Notebook on a helical minibinder for a transhydrogenase beta-like domain

The target was a bacterial NADP transhydrogenase beta-like domain-containing protein. The chosen site was a broad helical surface rich in leucine, with a tryptophan and a phenylalanine at one end and a few serines and threonines scattered between. The chemical problem was to cover that grease while giving the polar groups and any reachable backbone something to pair with. Structures and outcomes alike were computed from interface scores; nothing was measured, and whether any design here really binds is unknown.

Target sequence: MQRVYASFASGVLLLGLVHTLSTPRALTPQALWFASGGLTMLLTGALNLLNRAYGAAAPGLRRTCIGTNVVMTAFAALSGVVGGATAPQLVVVVGLFAGTTALGLTRHALHPTVPPSVFERKGA

Starting binder sequence: DIKETLKFLQSWYKFVKNTYESTAKEMKEKGDNAIQSIFVAFNMSLQLTILETMIDVFKSLEESE

Here is the predicted structure of the unmutated complex.
Amino acid sequence: MQRVYASFASGVLLLGLVHTLSTPRALTPQALWFASGGLTMLLTGALNLLNRAYGAAAPGLRRTCIGTNVVMTAFAALSGVVGGATAPQLVVVVGLFAGTTALGLTRHALHPTVPPSVFERKGA
Amino acid sequence: DIKETLKFLQSWYKFVKNTYESTAKEMKEKGDNAIQSIFVAFNMSLQLTILETMIDVFKSLEESE
């Protein structure tokens, strides 16, 4: 499960990177929108990799990651439909975000190695 | 390196926060396309939330070194 979660999270991160790098060269509001969406996806992927590493011991990280994954899955589906994405594009993007969401909810997908005391000073 | 990662994330957070505040000000002054403005505000707000969470994690890791 941990490797599968890492693969999905890396896929989201790579999707965000490709999306950001594909930003039109013109300095227009549309280009800024495109880049912003790409950067948000990139950060979502990175957040899941961090959750995989530390989410078992950091409830705040885990809760934020789950919330982010749910919101991004809905956003990706909506923006893909509105933006006229092809069926294969929509399946890949929504599948990545939905799969990452499901895997982030799975305790067995998280790395068990960090003692809870590393994060407990904030709320233990 | 944890210190370098924190420095990078804090710089990114500051950039996004400044951009978000400028965009919100522009939206109020112009009364532009609400759908476009909602997308920008949503993305920047979510980026700030993610960055805050990541910064908190790395601060905890730095303190445990």

The starting binder laid its second helix along the site. Gln36, Phe39 and Val40 met the target's Trp33; Asn43 and Gln47 reached its Ser36 and Thr40; Ile50, Leu51, Met54 and Phe58 followed its leucines, from Leu43 to Leu50. From the first helix, Trp12 covered the target's Leu39 and Leu43.

The first variant carried two changes, F39M and V40T. Phe39 had rested on the target's Trp33 and Phe75, and Val40 on Trp33. The model suggested that the pair left affinity for the target higher than before, and both changes were carried forward. Met39 kept its two contacts and added Ser79, while Thr40 touched Leu32 and hydrogen-bonded to the backbone of Trp33. A hydroxyl that valine lacks may have helped, but the pair was not separated.

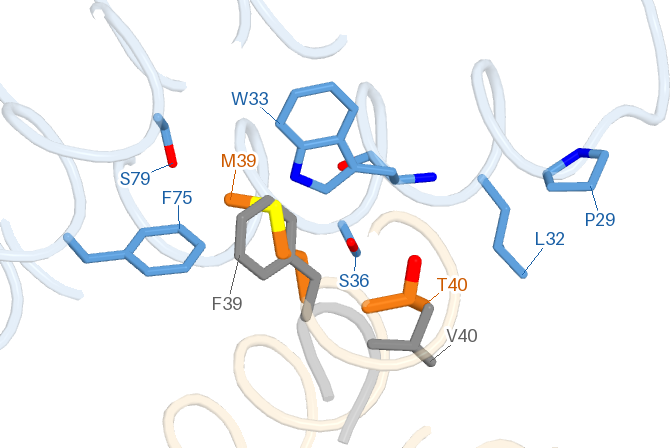
F39M and V40T near the target's Pro29, Leu32, Trp33, Ser36, Phe75 and Ser79, with the old side chains gray, the new ones orange and the target's residues blue. Dashes in these pictures mark polar contacts in a single prediction; the description keeps to bonds found in a majority of the models.

Next came M39L, at the position facing the target's Trp33, Phe75 and Ser79. When it was applied, binding was predicted to persist about unchanged, and Met39 stayed in the running best. Leu39 touched only Trp33. Its side chain is still greasy, which may be why the lost contacts cost so little.

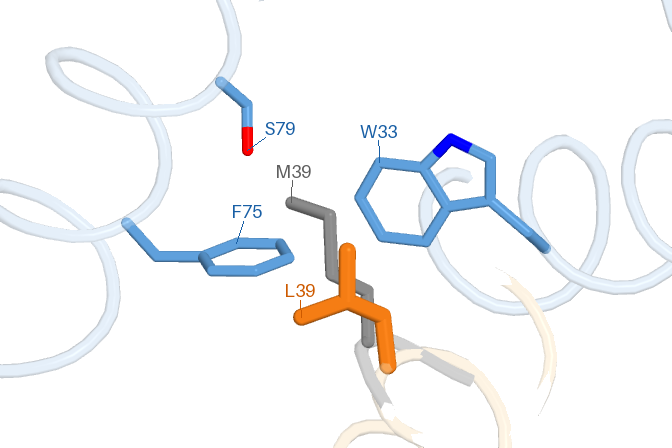
M39L beside the target's Trp33, Phe75 and Ser79.

Q47K and F58Y were then tried together. Mid-helix, Gln47 had hydrogen-bonded to Thr40 and the backbone of Ser36 and lain against Thr40 and Leu43; further along, Phe58 covered Leu50. As far as binding the target went, the pair was predicted to be detrimental, and it was dropped. Lys47 kept those hydrogen bonds and even gained contacts with Ser36 and Leu39, and Tyr58 stayed on Leu50, but Gln36 came away from Pro29, Gln30 and Trp33. Setting a positive charge on a largely greasy surface may have carried a cost.

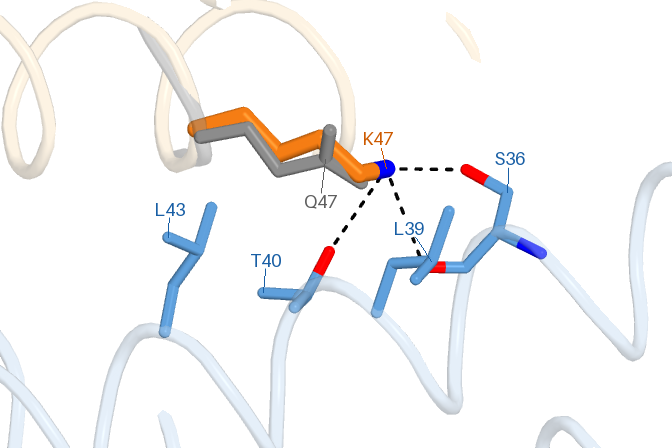
Q47K among the target's Ser36, Leu39, Thr40 and Leu43.

L51E changed a single residue, one whose side chain lay on the target's Leu43. With it, predicted binding came out far weaker than for the running best, which kept Leu51. The model gave no reliable placement for the variant, so there were no new contacts to read. A negative charge facing a leucine is the likely trouble.

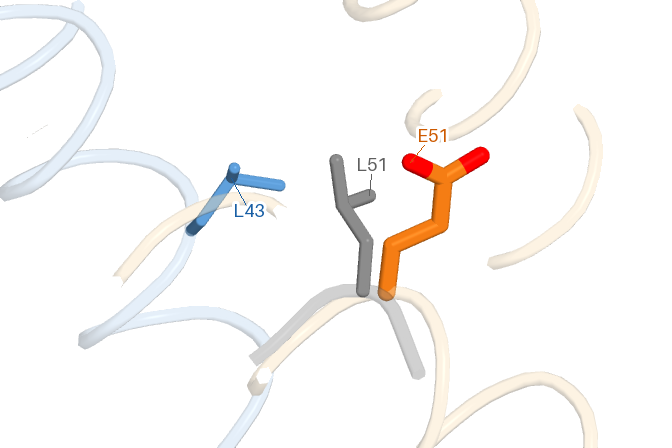
L51E at the target's Leu43.

Three changes followed together: M39Q, I50M and S60R. Met39 touched Trp33, Phe75 and Ser79; Ile50 sat among Leu43, Leu47 and Thr68; Ser60, near the helix's far end, met Phe119. The model suggested that the trio left affinity about where it was, so it was not kept. Gln39 gained a hydrogen bond to Trp33 but lost Ser79, Met50 added Thr40 and Thr44, and Arg60 stayed on Phe119. Elsewhere, Thr40 lost its bond to the Trp33 backbone. Gains and losses may have offset one another.

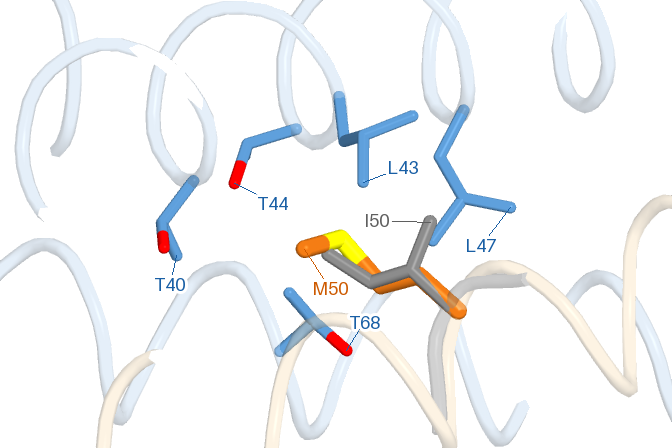
I50M among the target's Thr40, Leu43, Thr44, Leu47 and Thr68.

M54E and F58H altered two neighbors that both covered the target's Leu50. When they were applied, binding was expected to weaken, and the running best stood. Glu54 hydrogen-bonded to the backbone of Leu47 and touched Leu47 and Leu50; His58 still met Leu50, though Val57 no longer did. One new hydrogen bond probably did not repay placing a charge among leucines, but the share owed to His58 is unknown.

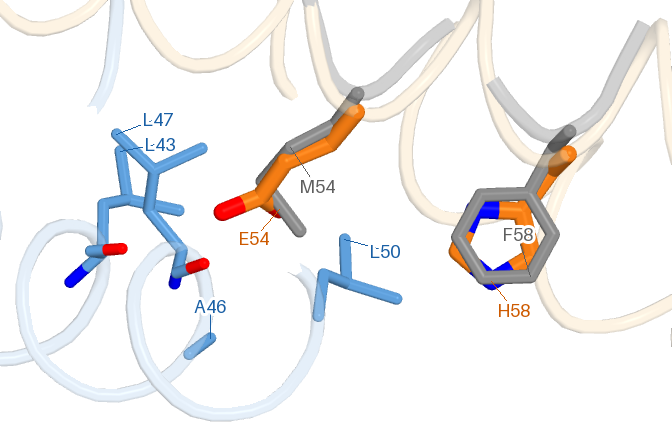
M54E and F58H near the target's Leu43, Ala46, Leu47 and Leu50.

M44F was tested alone, at a position with no steady contact to the target. As far as binding went, it was predicted to be neutral, and Met44 stayed. Phe44 did reach Leu32 and Ser36, but Thr40 lost its hydrogen bond to the Trp33 backbone and Gln36 left Pro29. The larger ring seems to have bought new contact at the expense of old.

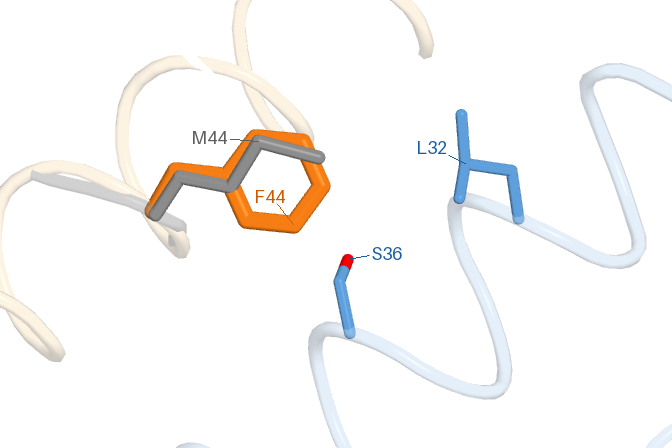
M44F near the target's Leu32 and Ser36.

Q36H came at the start of the second helix's contact stretch, where Gln36 lay against Pro29, Gln30 and Trp33. With it, predicted binding came out about equal to the running best, so Gln36 was retained. His36 touched the same three residues, which fits a result that hardly moved.

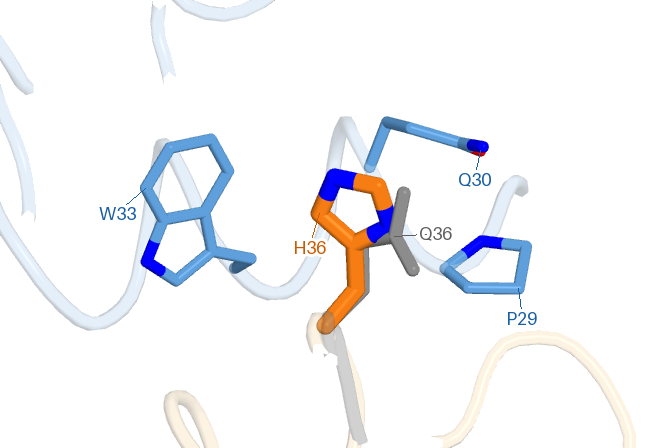
Q36H beside the target's Pro29, Gln30 and Trp33.

L61A and S64D fell near the far end of the helix, where Leu61 covered Tyr54 and Ser64 met Val118. The model suggested that together they left affinity lower than before, and neither was kept. Ala61 had no steady contact, and Asp64 made only slight contact with Phe119. Shrinking leucine to alanine gave up greasy cover over Tyr54, a plausible cause, though the new charge at 64 may have contributed.

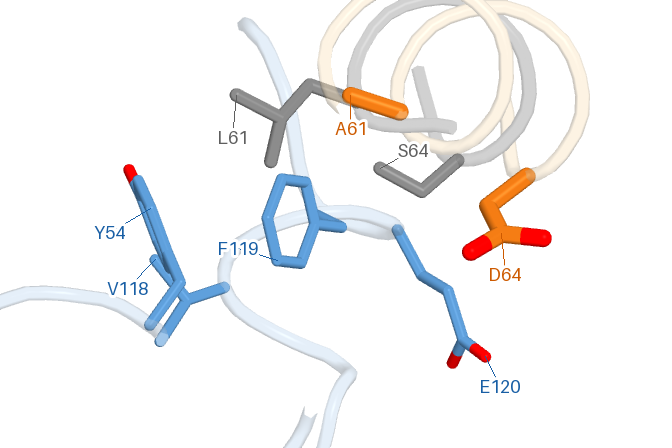
L61A and S64D near the target's Tyr54, Val118, Phe119 and Glu120.

Q36P returned to the residue against Pro29, Gln30 and Trp33. When it was applied, binding was predicted to strengthen, and Pro36 entered the running best. It held the same three contacts, and its neighbor Ile35 now touched Trp33. A compact, nonpolar side chain may suit this patch better than a polar one.

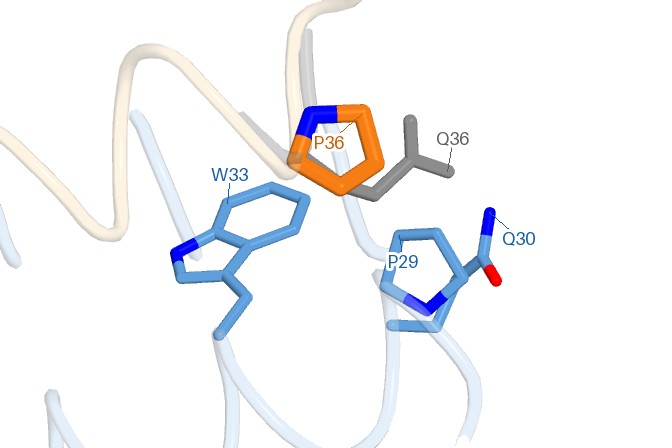
Q36P beside the target's Pro29, Gln30 and Trp33.

P36R put another side chain at the same place. As far as binding went, it was predicted to be detrimental, and Pro36 stayed. Arg36 hydrogen-bonded to the backbone of Val82 and still lay on Gln30 and Trp33, but it lost Pro29, and Ile35 lost Trp33. The added bond apparently did not pay for a charge and the lost nonpolar contacts.

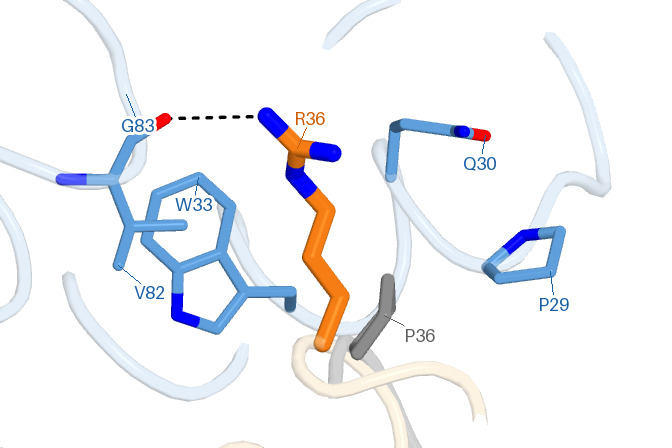
P36R near the target's Pro29, Gln30, Trp33, Val82 and Gly83.

T40D and F58M were then paired. Thr40 was hydrogen-bonded to the backbone of Trp33, and Phe58 covered Leu50. With both, predicted binding came out far weaker than for the running best, which was left as it was. Asp40 lay against Trp33 without the hydrogen bond, Met58 made only slight contact with Leu50, and Pro36 lost Pro29 and Gln30. A negative charge against Trp33 is a likely contributor, but the two changes were not separated.

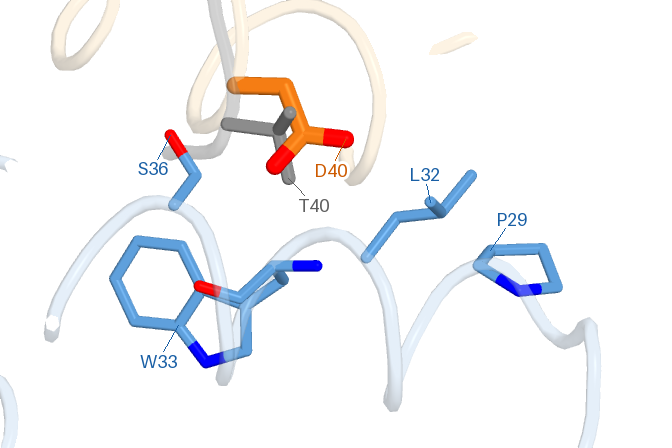
T40D near the target's Pro29, Leu32, Trp33 and Ser36.

M39F, S60V and E63L were combined next. In the running best, Met39 touched Trp33, Phe75 and Leu78, Ser60 touched Phe119 and Lys122, and Glu63 formed a salt bridge with Lys122. The model suggested that the trio left affinity higher than before, and all three were carried forward. Phe39 kept its contacts and added Ser79, whereas Val60 and Leu63 had no steady contact. The broader aromatic side chain at 39 may have helped, but the gain cannot be assigned to one change.

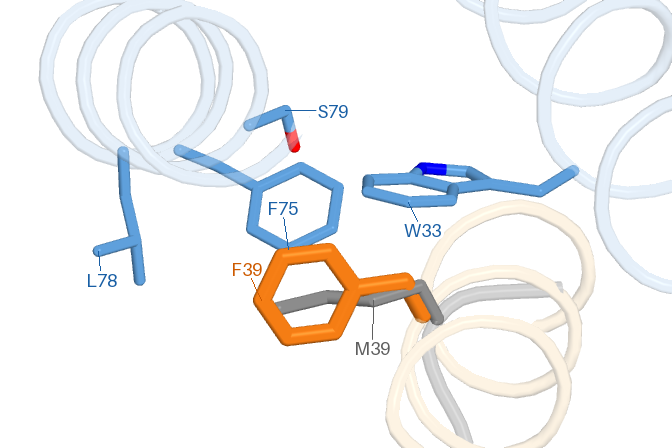
M39F among the target's Trp33, Phe75, Leu78 and Ser79.

I35F, V60S and S64A followed. Ile35 touched Trp33, while Val60 and Ser64 had no steady contact. When the three were applied, binding was expected to weaken greatly, and the running best was unchanged. Ser60 met Phe119 and Ala64 met Val118, but Phe35 lost Trp33, Pro36 lost Pro29 and Gln30, and Phe39 lost Leu78. The bulkier ring at 35 may have disturbed its neighbors.

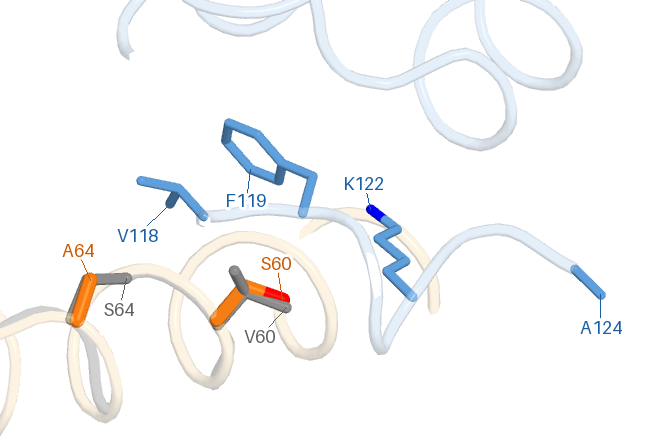
V60S and S64A near the target's Val118, Phe119, Lys122 and Ala124.

K7R and I35F tested the larger side chain at 35 in other company. Lys7, on the first helix, had no steady contact; Ile35 touched Trp33. As far as binding went, the pair was predicted to be strongly detrimental, and it was not kept. Arg7 also touched nothing steadily, while Phe35, Pro36 and Phe39 lost the same contacts as in the previous variant. That repetition points to the bulk of Phe35 as the likelier cause.

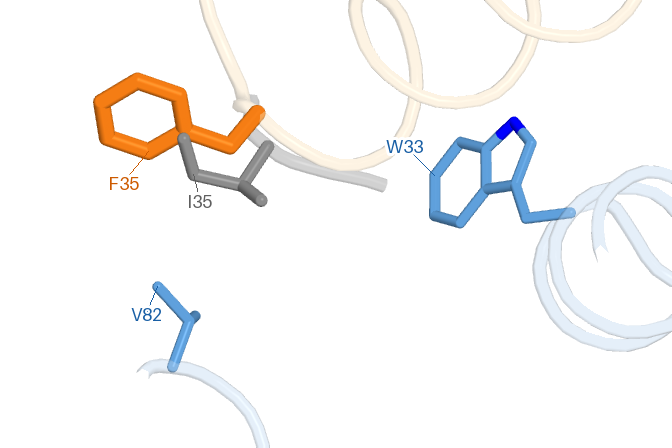
I35F near the target's Trp33 and Val82.

P36A, I50E and M54E came as a trio. Pro36 covered Pro29, Gln30 and Trp33; Ile50 sat among Leu43, Leu47 and Thr68; Met54 lay on Leu50. With them, predicted binding came out far weaker than for the running best, which kept its residues. No trustworthy placement emerged, so the new contacts are unknown. Two negative charges facing the leucines are a reasonable suspicion, with the part played by Ala36 unresolved.

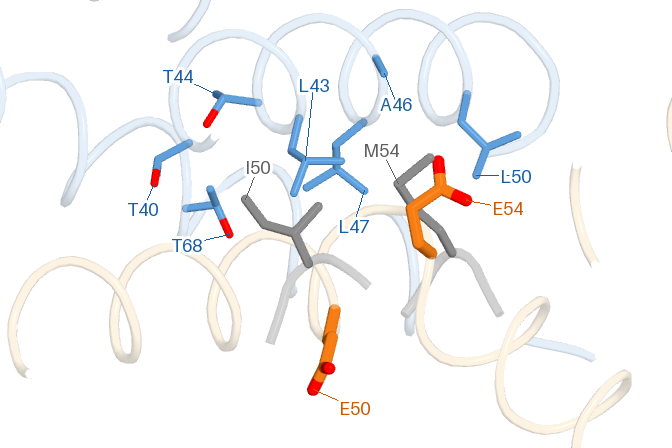
I50E and M54E, laid onto the earlier design's pose, near the target's Thr40, Leu43, Thr44, Ala46, Leu47, Leu50 and Thr68.

T53V changed one residue, a threonine resting on Leu61 and Thr64. The model suggested that it left affinity lower than before, and Thr53 stayed. Val53 touched the same two residues, so the contacts do not explain the drop; losing a hydroxyl beside Thr64 may matter.

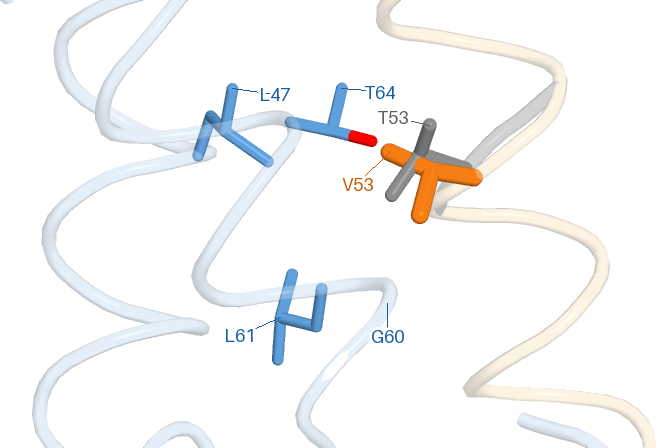
T53V near the target's Leu47, Gly60, Leu61 and Thr64.

The overall best was therefore the running best left by M39F, S60V and E63L. Against the starting binder it carries Q36P, V40T, S60V and E63L, position 39 having returned to phenylalanine, and its predicted binding is far stronger.

Final binder sequence: DIKETLKFLQSWYKFVKNTYESTAKEMKEKGDNAIPSIFTAFNMSLQLTILETMIDVFKVLELSE

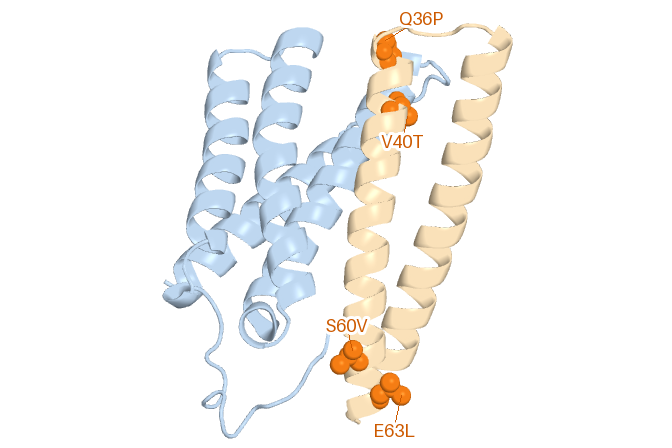
The whole final complex, with the target pale blue, the binder pale orange and the side chains that differ from the start shown as orange spheres.

For this target, the predictions favor a second helix that is greasy where it meets leucine and selectively polar elsewhere. Leu51 should stay nonpolar, since glutamate there alone was predicted to be very costly; glutamate at 50 and 54 also fared badly, though only in combinations. Near the target's Trp33, a compact proline at 36 was favored over glutamine and arginine, and isoleucine at 35 looks safer than phenylalanine. Position 39 is forgiving: phenylalanine, methionine and leucine all served, and even glutamine was tolerated in company.

Polar side chains have their places. Thr40 can bond to the Trp33 backbone, though some variants lost that bond at little predicted cost, and aspartate there is best avoided. Gln47 pairs with Ser36 and Thr40, and the one variant with lysine there did worse. Thr53 is worth keeping. Near the far end, Leu61 offers useful cover for Tyr54, while the separate worth of S60V and E63L remains open. The broader lesson is that an added hydrogen bond or contact did not by itself predict a better design: charge, fit and the neighbors' contacts have to be weighed with it.